User: The target is the HTH-type transcriptional activator AmpR from Enterobacteriaceae.

Target sequence: MSKRLPPLNALRVFDAAARHLSFTRAAEELFVTQAAVSHQIKSLEDFLGLKLFRRRNRSLLLTEEGQSYFLDIKEIFFAINRRDA

Starting nanobody, numbered sequentially along the chain: QVQLQESGGGLVQPGGSLRLSCAASGLISRIHFMSWYRQAPGKERELVATTSSETGSTQYADSVKGRFTISRDNAKNTVSLQMNSLKPEDTAVYYCNLLASTSRRPGNYWGQGTQVTVSS

Predicted structure:
Amino acid sequence: MSKRLPPLNALRVFDAAARHLSFTRAAEELFVTQAAVSHQIKSLEDFLGLKLFRRRNRSLLLTEEGQSYFLDIKEIFFAINRRDA
Amino acid sequence: QVQLQESGGGLVQPGGSLRLSCAASGLISRIHFMSWYRQAPGKERELVATTSSETGSTQYADSVKGRFTISRDNAKNTVSLQMNSLKPEDTAVYYCNLLASTSRRPGNYWGQGTQVTVSS
Repeated sequence: MSKRLPPLNALRVFDAAARHLSFTRAAEELFVTQAAVSHQIKSLEDFLGLKLFRRRNRSLLLTEEGQSYFLDIKEIFFAINRRDA
Repeated sequence: QVQLQESGGGLVQPGGSLRLSCAASGLISRIHFMSWYRQAPGKERELVATTSSETGSTQYADSVKGRFTISRDNAKNTVSLQMNSLKPEDTAVYYCNLLASTSRRPGNYWGQGTQVTVSS
């Protein structure tokens, strides 16, 4: 086991929010509310001590840290999927 | 290794149009995001447009909304930027960027850039 692991559900939420560049569309994919998505992302950001998203006049974008973290979680998801396939 | 080749830059008068293209090659397993950035002299590099390959979602810098359109062809691993109603402040080197996975690991890949100059 690694040292500290973030909640896995928060990683799932982050992945969806990043892919859609939208908390609303992530919420639709995950069958939860937008408020739940927002809460999970804030909790993940607090856990990491980093901002993963930024807003620019209604546009939701990944920060540089968010892009790096997205690549990290894709590596984790690739490893899990190889074992399950 | 992933390689990115930009094309379509040049000199154009204000109000004109250009279409940038970026072709990605190499051992790419999956593309996550395709984006265009730009860097003007004396300024930091800034995001211009991005598209999610999986969802098709797009986002634009406010300064280019309504004038620029990002599009992609996943079958050819090509992303384009249609730039209309160009202004002198759009003058910059434009960079193609790919967040993608190869067979070994995810990575952040950059092209060499193409100059766009908007001048009367």

Reply: All structures and binding changes here are computed rather than measured, reflecting how a structure prediction model rates each variant's interface.

User: What does swapping the binder's Ser29 to Asp in CDR1 do?

Reply: Predicted affinity rises, and this mutant becomes the parent. Neither side chain keeps a contact with the target, so the effect may be indirect. Elsewhere, binder Glu54 gains a salt bridge to target Lys74 and binder Asn108 a hydrogen bond to target Gln67, while binder Asp62 loses its bond to target Asn57.

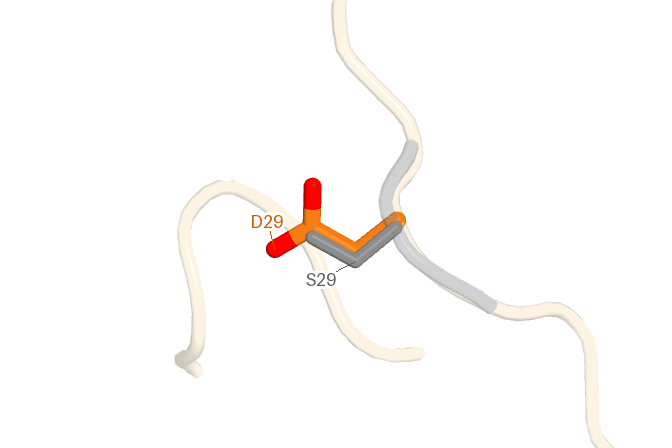
Ser29 to Asp, with the old side chain gray and the new one orange; target residues, blue in close-ups, are too distant to appear here. Dashes in these pictures mark polar contacts in a single prediction; the description keeps to bonds found in a majority of the models.

User: What about Phe33 to Tyr in CDR1 with Leu99 to Met in CDR3?

Reply: Predicted binding is far weaker. In the parent, Phe33 rests against the target's hydrophobic Leu21, Leu62 and Phe70, and Leu99 against its Gln67 and Leu71. The mutant cannot be placed reliably, and neither swap can be blamed individually.

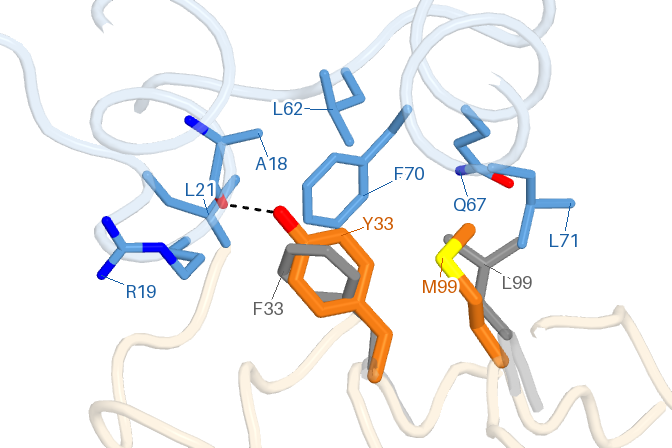
Phe33 to Tyr and Leu99 to Met, with target residues including Leu21, Leu62, Gln67, Phe70 and Leu71.

User: And Ser57 to Val in CDR2?

Reply: It is a poorer predicted binder. Serine lies against target His20 and hydrogen-bonds to its backbone and to target Arg25. Valine, lacking a hydroxyl, only packs against target His20 and Leu21, and the salt bridge to target Lys74 also goes.

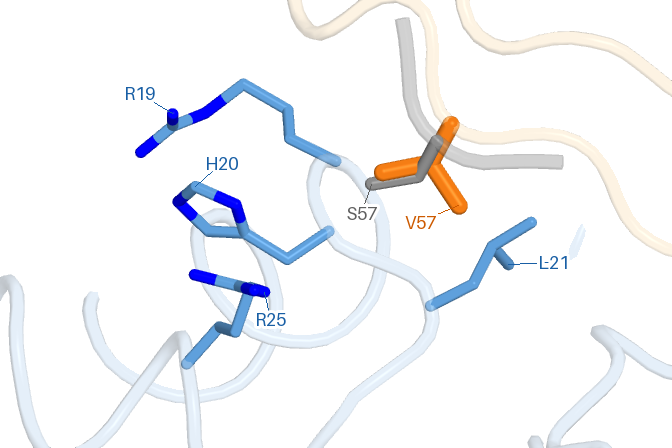
Ser57 to Val, with target Arg19, His20, Leu21 and Arg25.

User: How does Leu99 to Ile fare?

Reply: It brings a large predicted loss. Isoleucine keeps leucine's contacts with target Gln67 and Leu71 and adds Phe70, but binder Glu54 and Asn108 lose their links to target Lys74 and Gln67. Branching nearer the backbone may shift the fit, though the contacts hardly explain so large a drop.

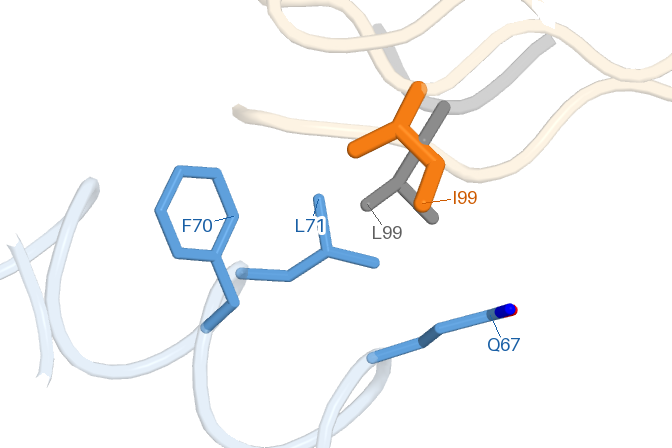
Leu99 to Ile, with target Gln67, Phe70 and Leu71.

User: What if Ser57 to Ala and Leu99 to Ile come together?

Reply: The pair makes a better predicted binder, and both swaps enter the parent. Ala57 trades serine's hydrogen bonds for packing against target His20 and Leu21, while Ile99 meets target Gln67 and Leu71 as leucine does. Binder Ser35 gains a hydrogen bond to target Gln67, and binder Tyr37 reaches target Glu64, although the bridge to target Lys74 is lost.

Only Ala57 separates this from the previous mutant, so it helps when Ile99 is present. Valine at 57 gives up the same hydrogen bonds, suggesting that small size matters, but that mutant has Leu99, which clouds the comparison.

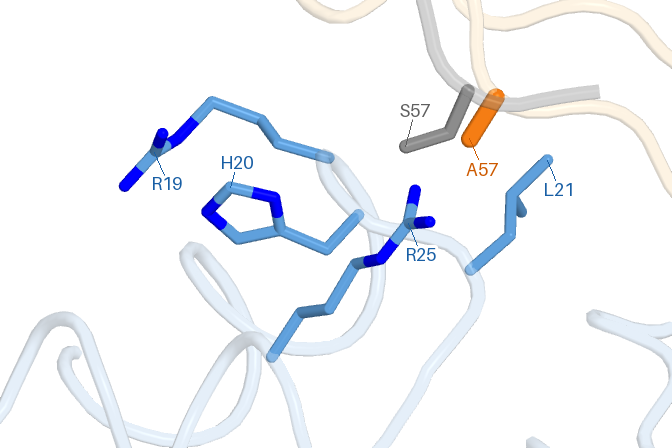
Ser57 to Ala, with target Arg19, His20, Leu21 and Arg25.

User: What comes of Phe33 to Tyr with Ala100 to Phe in CDR3?

Reply: Predicted affinity falls sharply. Phe33 now sits against target Ala18, Leu62 and Phe70. Tyrosine keeps the latter two, adds target Gln67 and hydrogen-bonds to the Ala18 backbone. Binder position 100 only grazes target Leu71 either way. A hydroxyl may be costly in this greasy patch, but the two swaps cannot be separated.

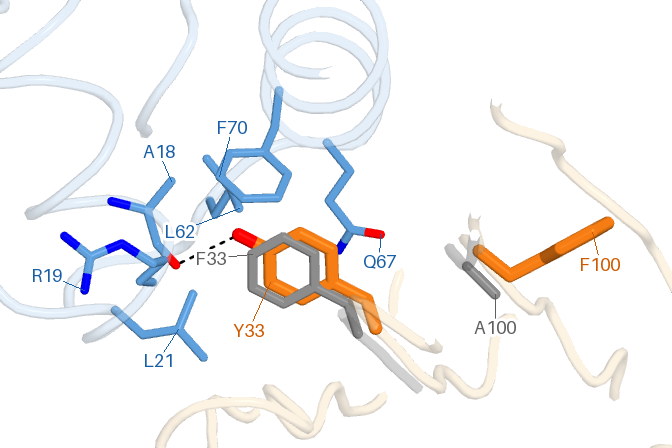
Phe33 to Tyr and Ala100 to Phe, with target residues including Ala18, Leu62, Gln67 and Phe70.

User: And Phe33 to Tyr with Pro106 to Leu in CDR3?

Reply: This is a much poorer predicted binder. Pro106 lies along the target helix at Leu71, Lys74 and Glu75, so two packing sites change at once, and no trustworthy arrangement emerges. All three Tyr33 mutants fare badly, which casts suspicion on tyrosine without isolating it.

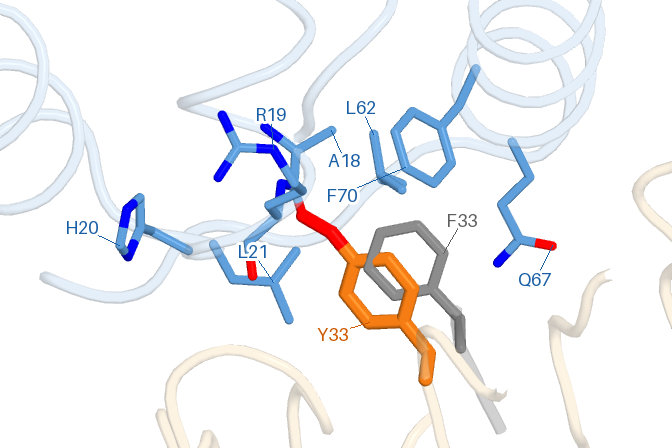
Phe33 to Tyr, with target residues including Ala18, Leu21, Leu62 and Phe70.

User: What does Phe33 to Ser do alone?

Reply: Predicted binding is much weaker. The ring's packing against target Ala18, Leu62 and Phe70 gives way to faint contact with Gln67 and Phe70. Serine probably leaves the hydrophobic patch unfilled, and regaining the salt bridge to target Lys74 does not compensate.

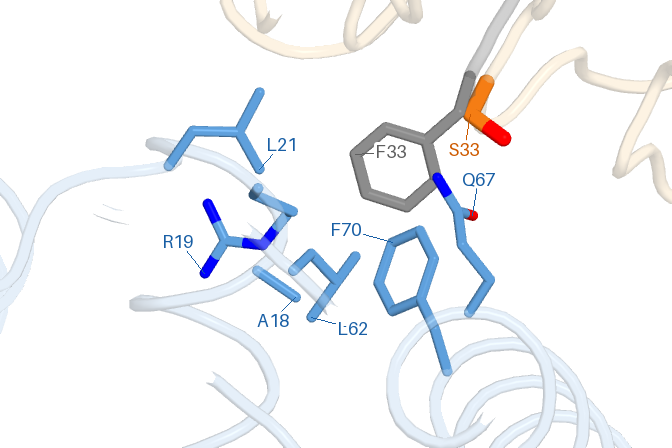
Phe33 to Ser, with target residues including Ala18, Leu62, Gln67 and Phe70.

User: How about Thr55 to Asn in CDR2 with Pro106 to Phe?

Reply: The predicted loss is large. Thr55 hydrogen-bonds to the backbone of target Arg19 and nestles against Arg19 and His20, while Pro106 covers the helix around target Leu71. The mutant's placement is too uncertain to give new contacts, and either swap could be responsible.

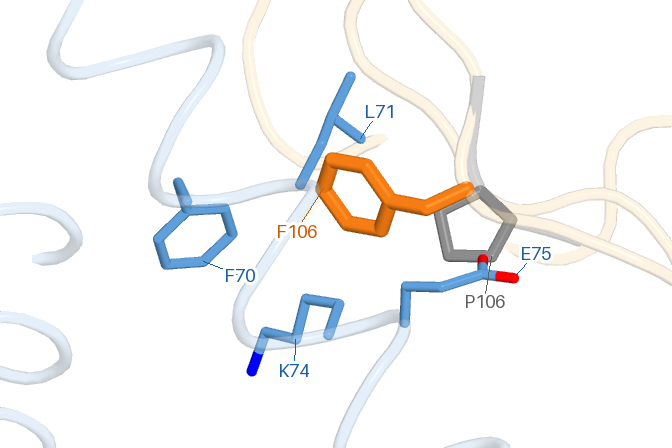
Pro106 to Phe, with the mutant laid onto the parent's pose beside target Phe70, Leu71, Lys74 and Glu75.

User: And Thr55 to Gly?

Reply: Predicted affinity falls steeply. Glycine has no side chain to offer target Arg19 and His20, and no dependable complex is modelled. Threonine likely anchors CDR2 here, though glycine may also loosen the loop.

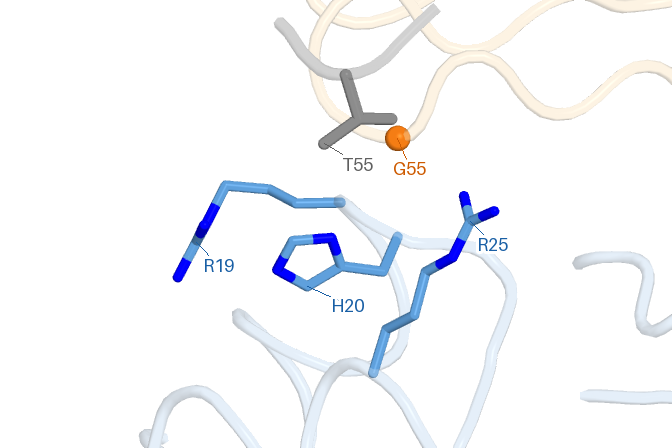
Thr55 to Gly, with target Arg19, His20 and Arg25.

User: What happens with Gly107 to Glu in CDR3?

Reply: Predicted binding is weaker. Both residues merely brush target Leu71, so the new charge finds no partner, and binder Ser52 loses its packing against target Leu21. The local contacts offer no clear cause.

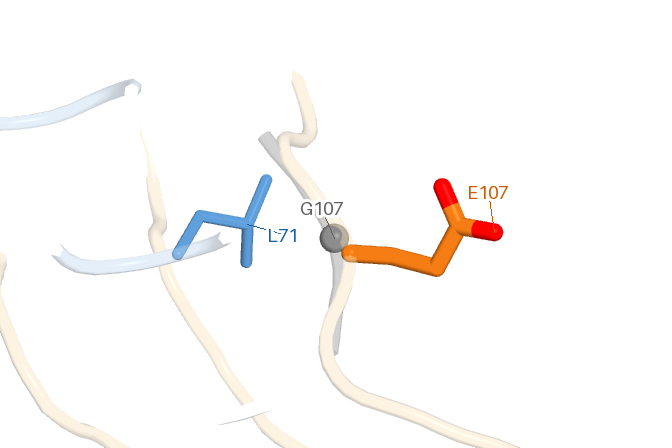
Gly107 to Glu, with target Leu71.

User: What about Thr50 to Val in CDR2?

Reply: That gives a far poorer predicted binder. Threonine hydrogen-bonds to target Gln67, whereas valine only skims target Leu21 and Gln67. The two are nearly the same shape, which points to the missing hydroxyl.

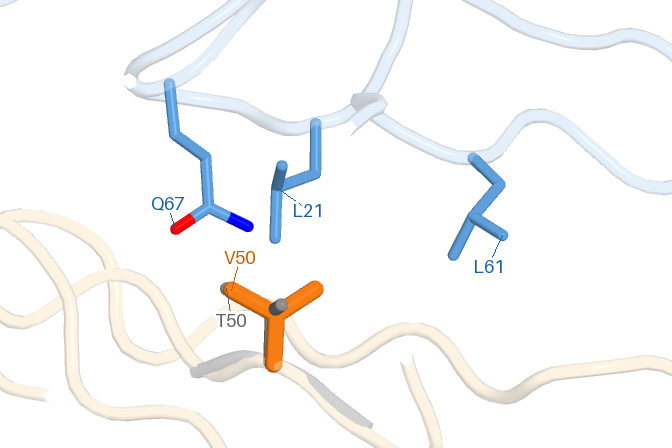
Thr50 to Val, with target Leu21, Leu61 and Gln67.

User: How does Phe33 to Asp fare?

Reply: It causes a large predicted loss. The binder docks differently, replacing the ring's packing with a salt bridge from aspartate to target Lys74 and a close approach to the like-charged target Asp15. Charge appears to be a poor substitute for hydrophobic bulk here.

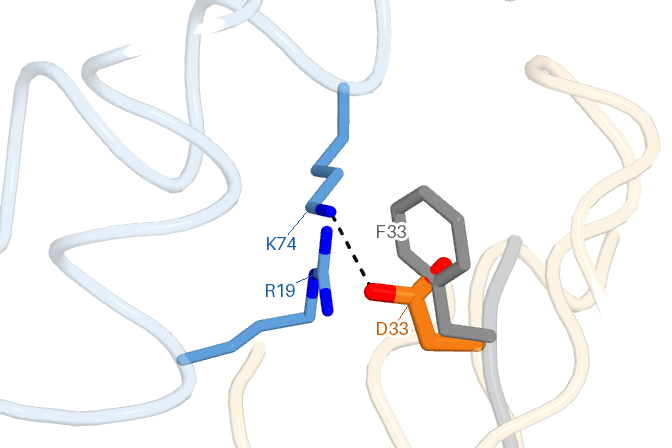
Phe33 to Asp, with the parent laid onto the new pose beside target Arg19 and Lys74.

User: And Thr50 to Ser?

Reply: Predicted affinity falls a long way. Serine has a hydroxyl, yet it loses the hydrogen bond and scarcely reaches target Gln67, which gains a bond to binder Tyr37. Taken with valine, this suggests threonine needs both its hydroxyl and the methyl group that may orient it.

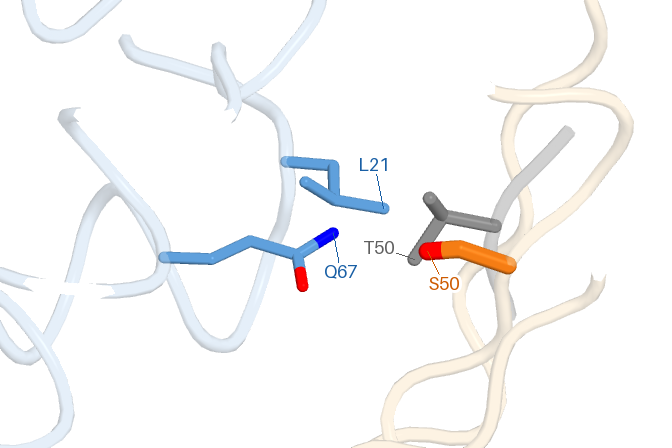
Thr50 to Ser, with target Leu21 and Gln67.

User: What of Thr50 to Tyr with Thr58 to Ile, both in CDR2?

Reply: Together they make predicted binding far weaker. Tyr50 leans on target Leu21 instead of bonding to target Gln67, and binder Ser35 loses its Gln67 bond too. Ile58 gives up threonine's marginal touch on target Leu21. The lost bonds are a plausible cause, though neither swap is isolated.

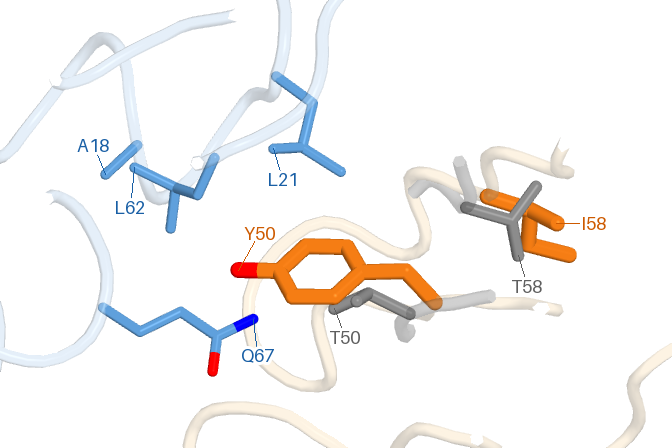
Thr50 to Tyr and Thr58 to Ile, with target Ala18, Leu21, Leu62 and Gln67.

User: What does Gly107 to Arg do?

Reply: The result is a predicted loss. Like glycine, arginine hardly meets target Leu71, and binder Ser52 again slips off target Leu21. Since both charges lose ground, the loop may depend on glycine's small size or backbone freedom.

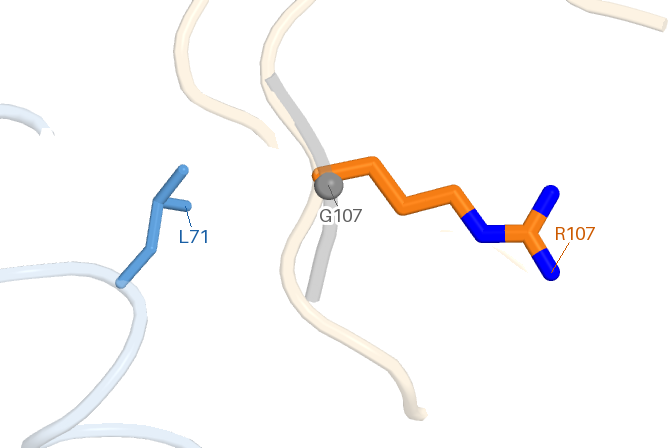
Gly107 to Arg, with target Leu71.

User: How about His32 to Phe in CDR1?

Reply: Predicted affinity falls. Phenylalanine keeps histidine's contacts with target Phe70 and Lys74 and adds Phe78, but binder Ser35 and Thr50 both lose their hydrogen bonds to target Gln67. The extra packing may pull the binder away from those interactions.

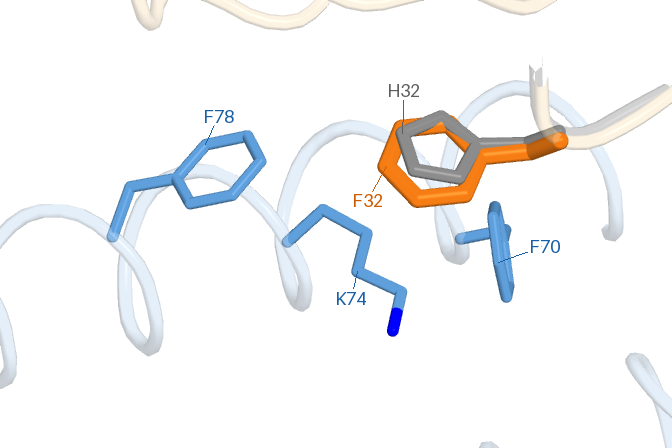
His32 to Phe, with target Phe70, Lys74 and Phe78.

User: And Pro106 to His?

Reply: Predicted binding is stronger, and the swap joins the parent. Histidine retains proline's packing against target Leu71 and Glu75 but drops Lys74, while binder Glu54 regains packing against target Arg19. A polar ring may suit this partly greasy, partly charged surface, though the contacts do not settle why.

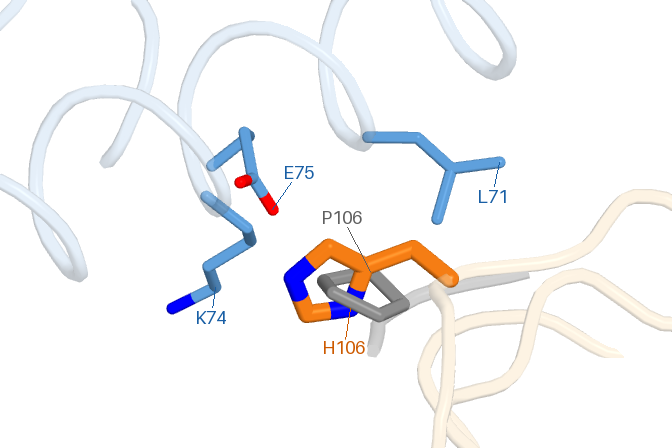
Pro106 to His, with target Leu71, Lys74 and Glu75.

User: Which design is best overall, and what does this target want?

Reply: The best combines Ser29 to Asp, Ser57 to Ala, Leu99 to Ile and Pro106 to His, and is a far better predicted binder than the starting nanobody.

Its sequence: QVQLQESGGGLVQPGGSLRLSCAASGLIDRIHFMSWYRQAPGKERELVATTSSETGATQYADSVKGRFTISRDNAKNTVSLQMNSLKPEDTAVYYCNLIASTSRRHGNYWGQGTQVTVSS

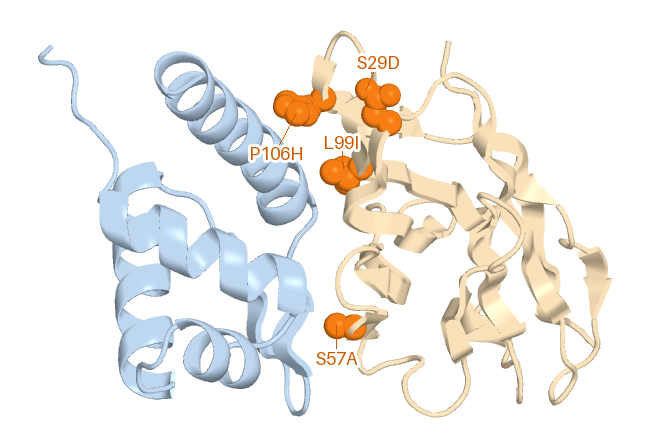
The whole final complex, with the target pale blue, the binder pale orange and side chains that differ from the start as orange spheres.

The predictions favor phenylalanine at binder position 33, against the target's hydrophobic Ala18, Leu62 and Phe70. They also favor two binder threonines: Thr50, which joins Ser35 in hydrogen-bonding to target Gln67, and Thr55, which holds the backbone of target Arg19. Around these they prefer a small Ala57 paired with Ile99, histidines at 32 and 106 along the target helix, glycine at 107 and aspartate at 29, away from the contact surface.

They disfavor small polar or acidic residues at binder position 33, probably tyrosine there too, glycine at 55, charge at 107, and Ile99 while Ser57 remains. Added packing or a new salt bridge is not expected to pay if it costs the hydrophobic fit of binder Phe33 or the bond from binder Thr50 to target Gln67.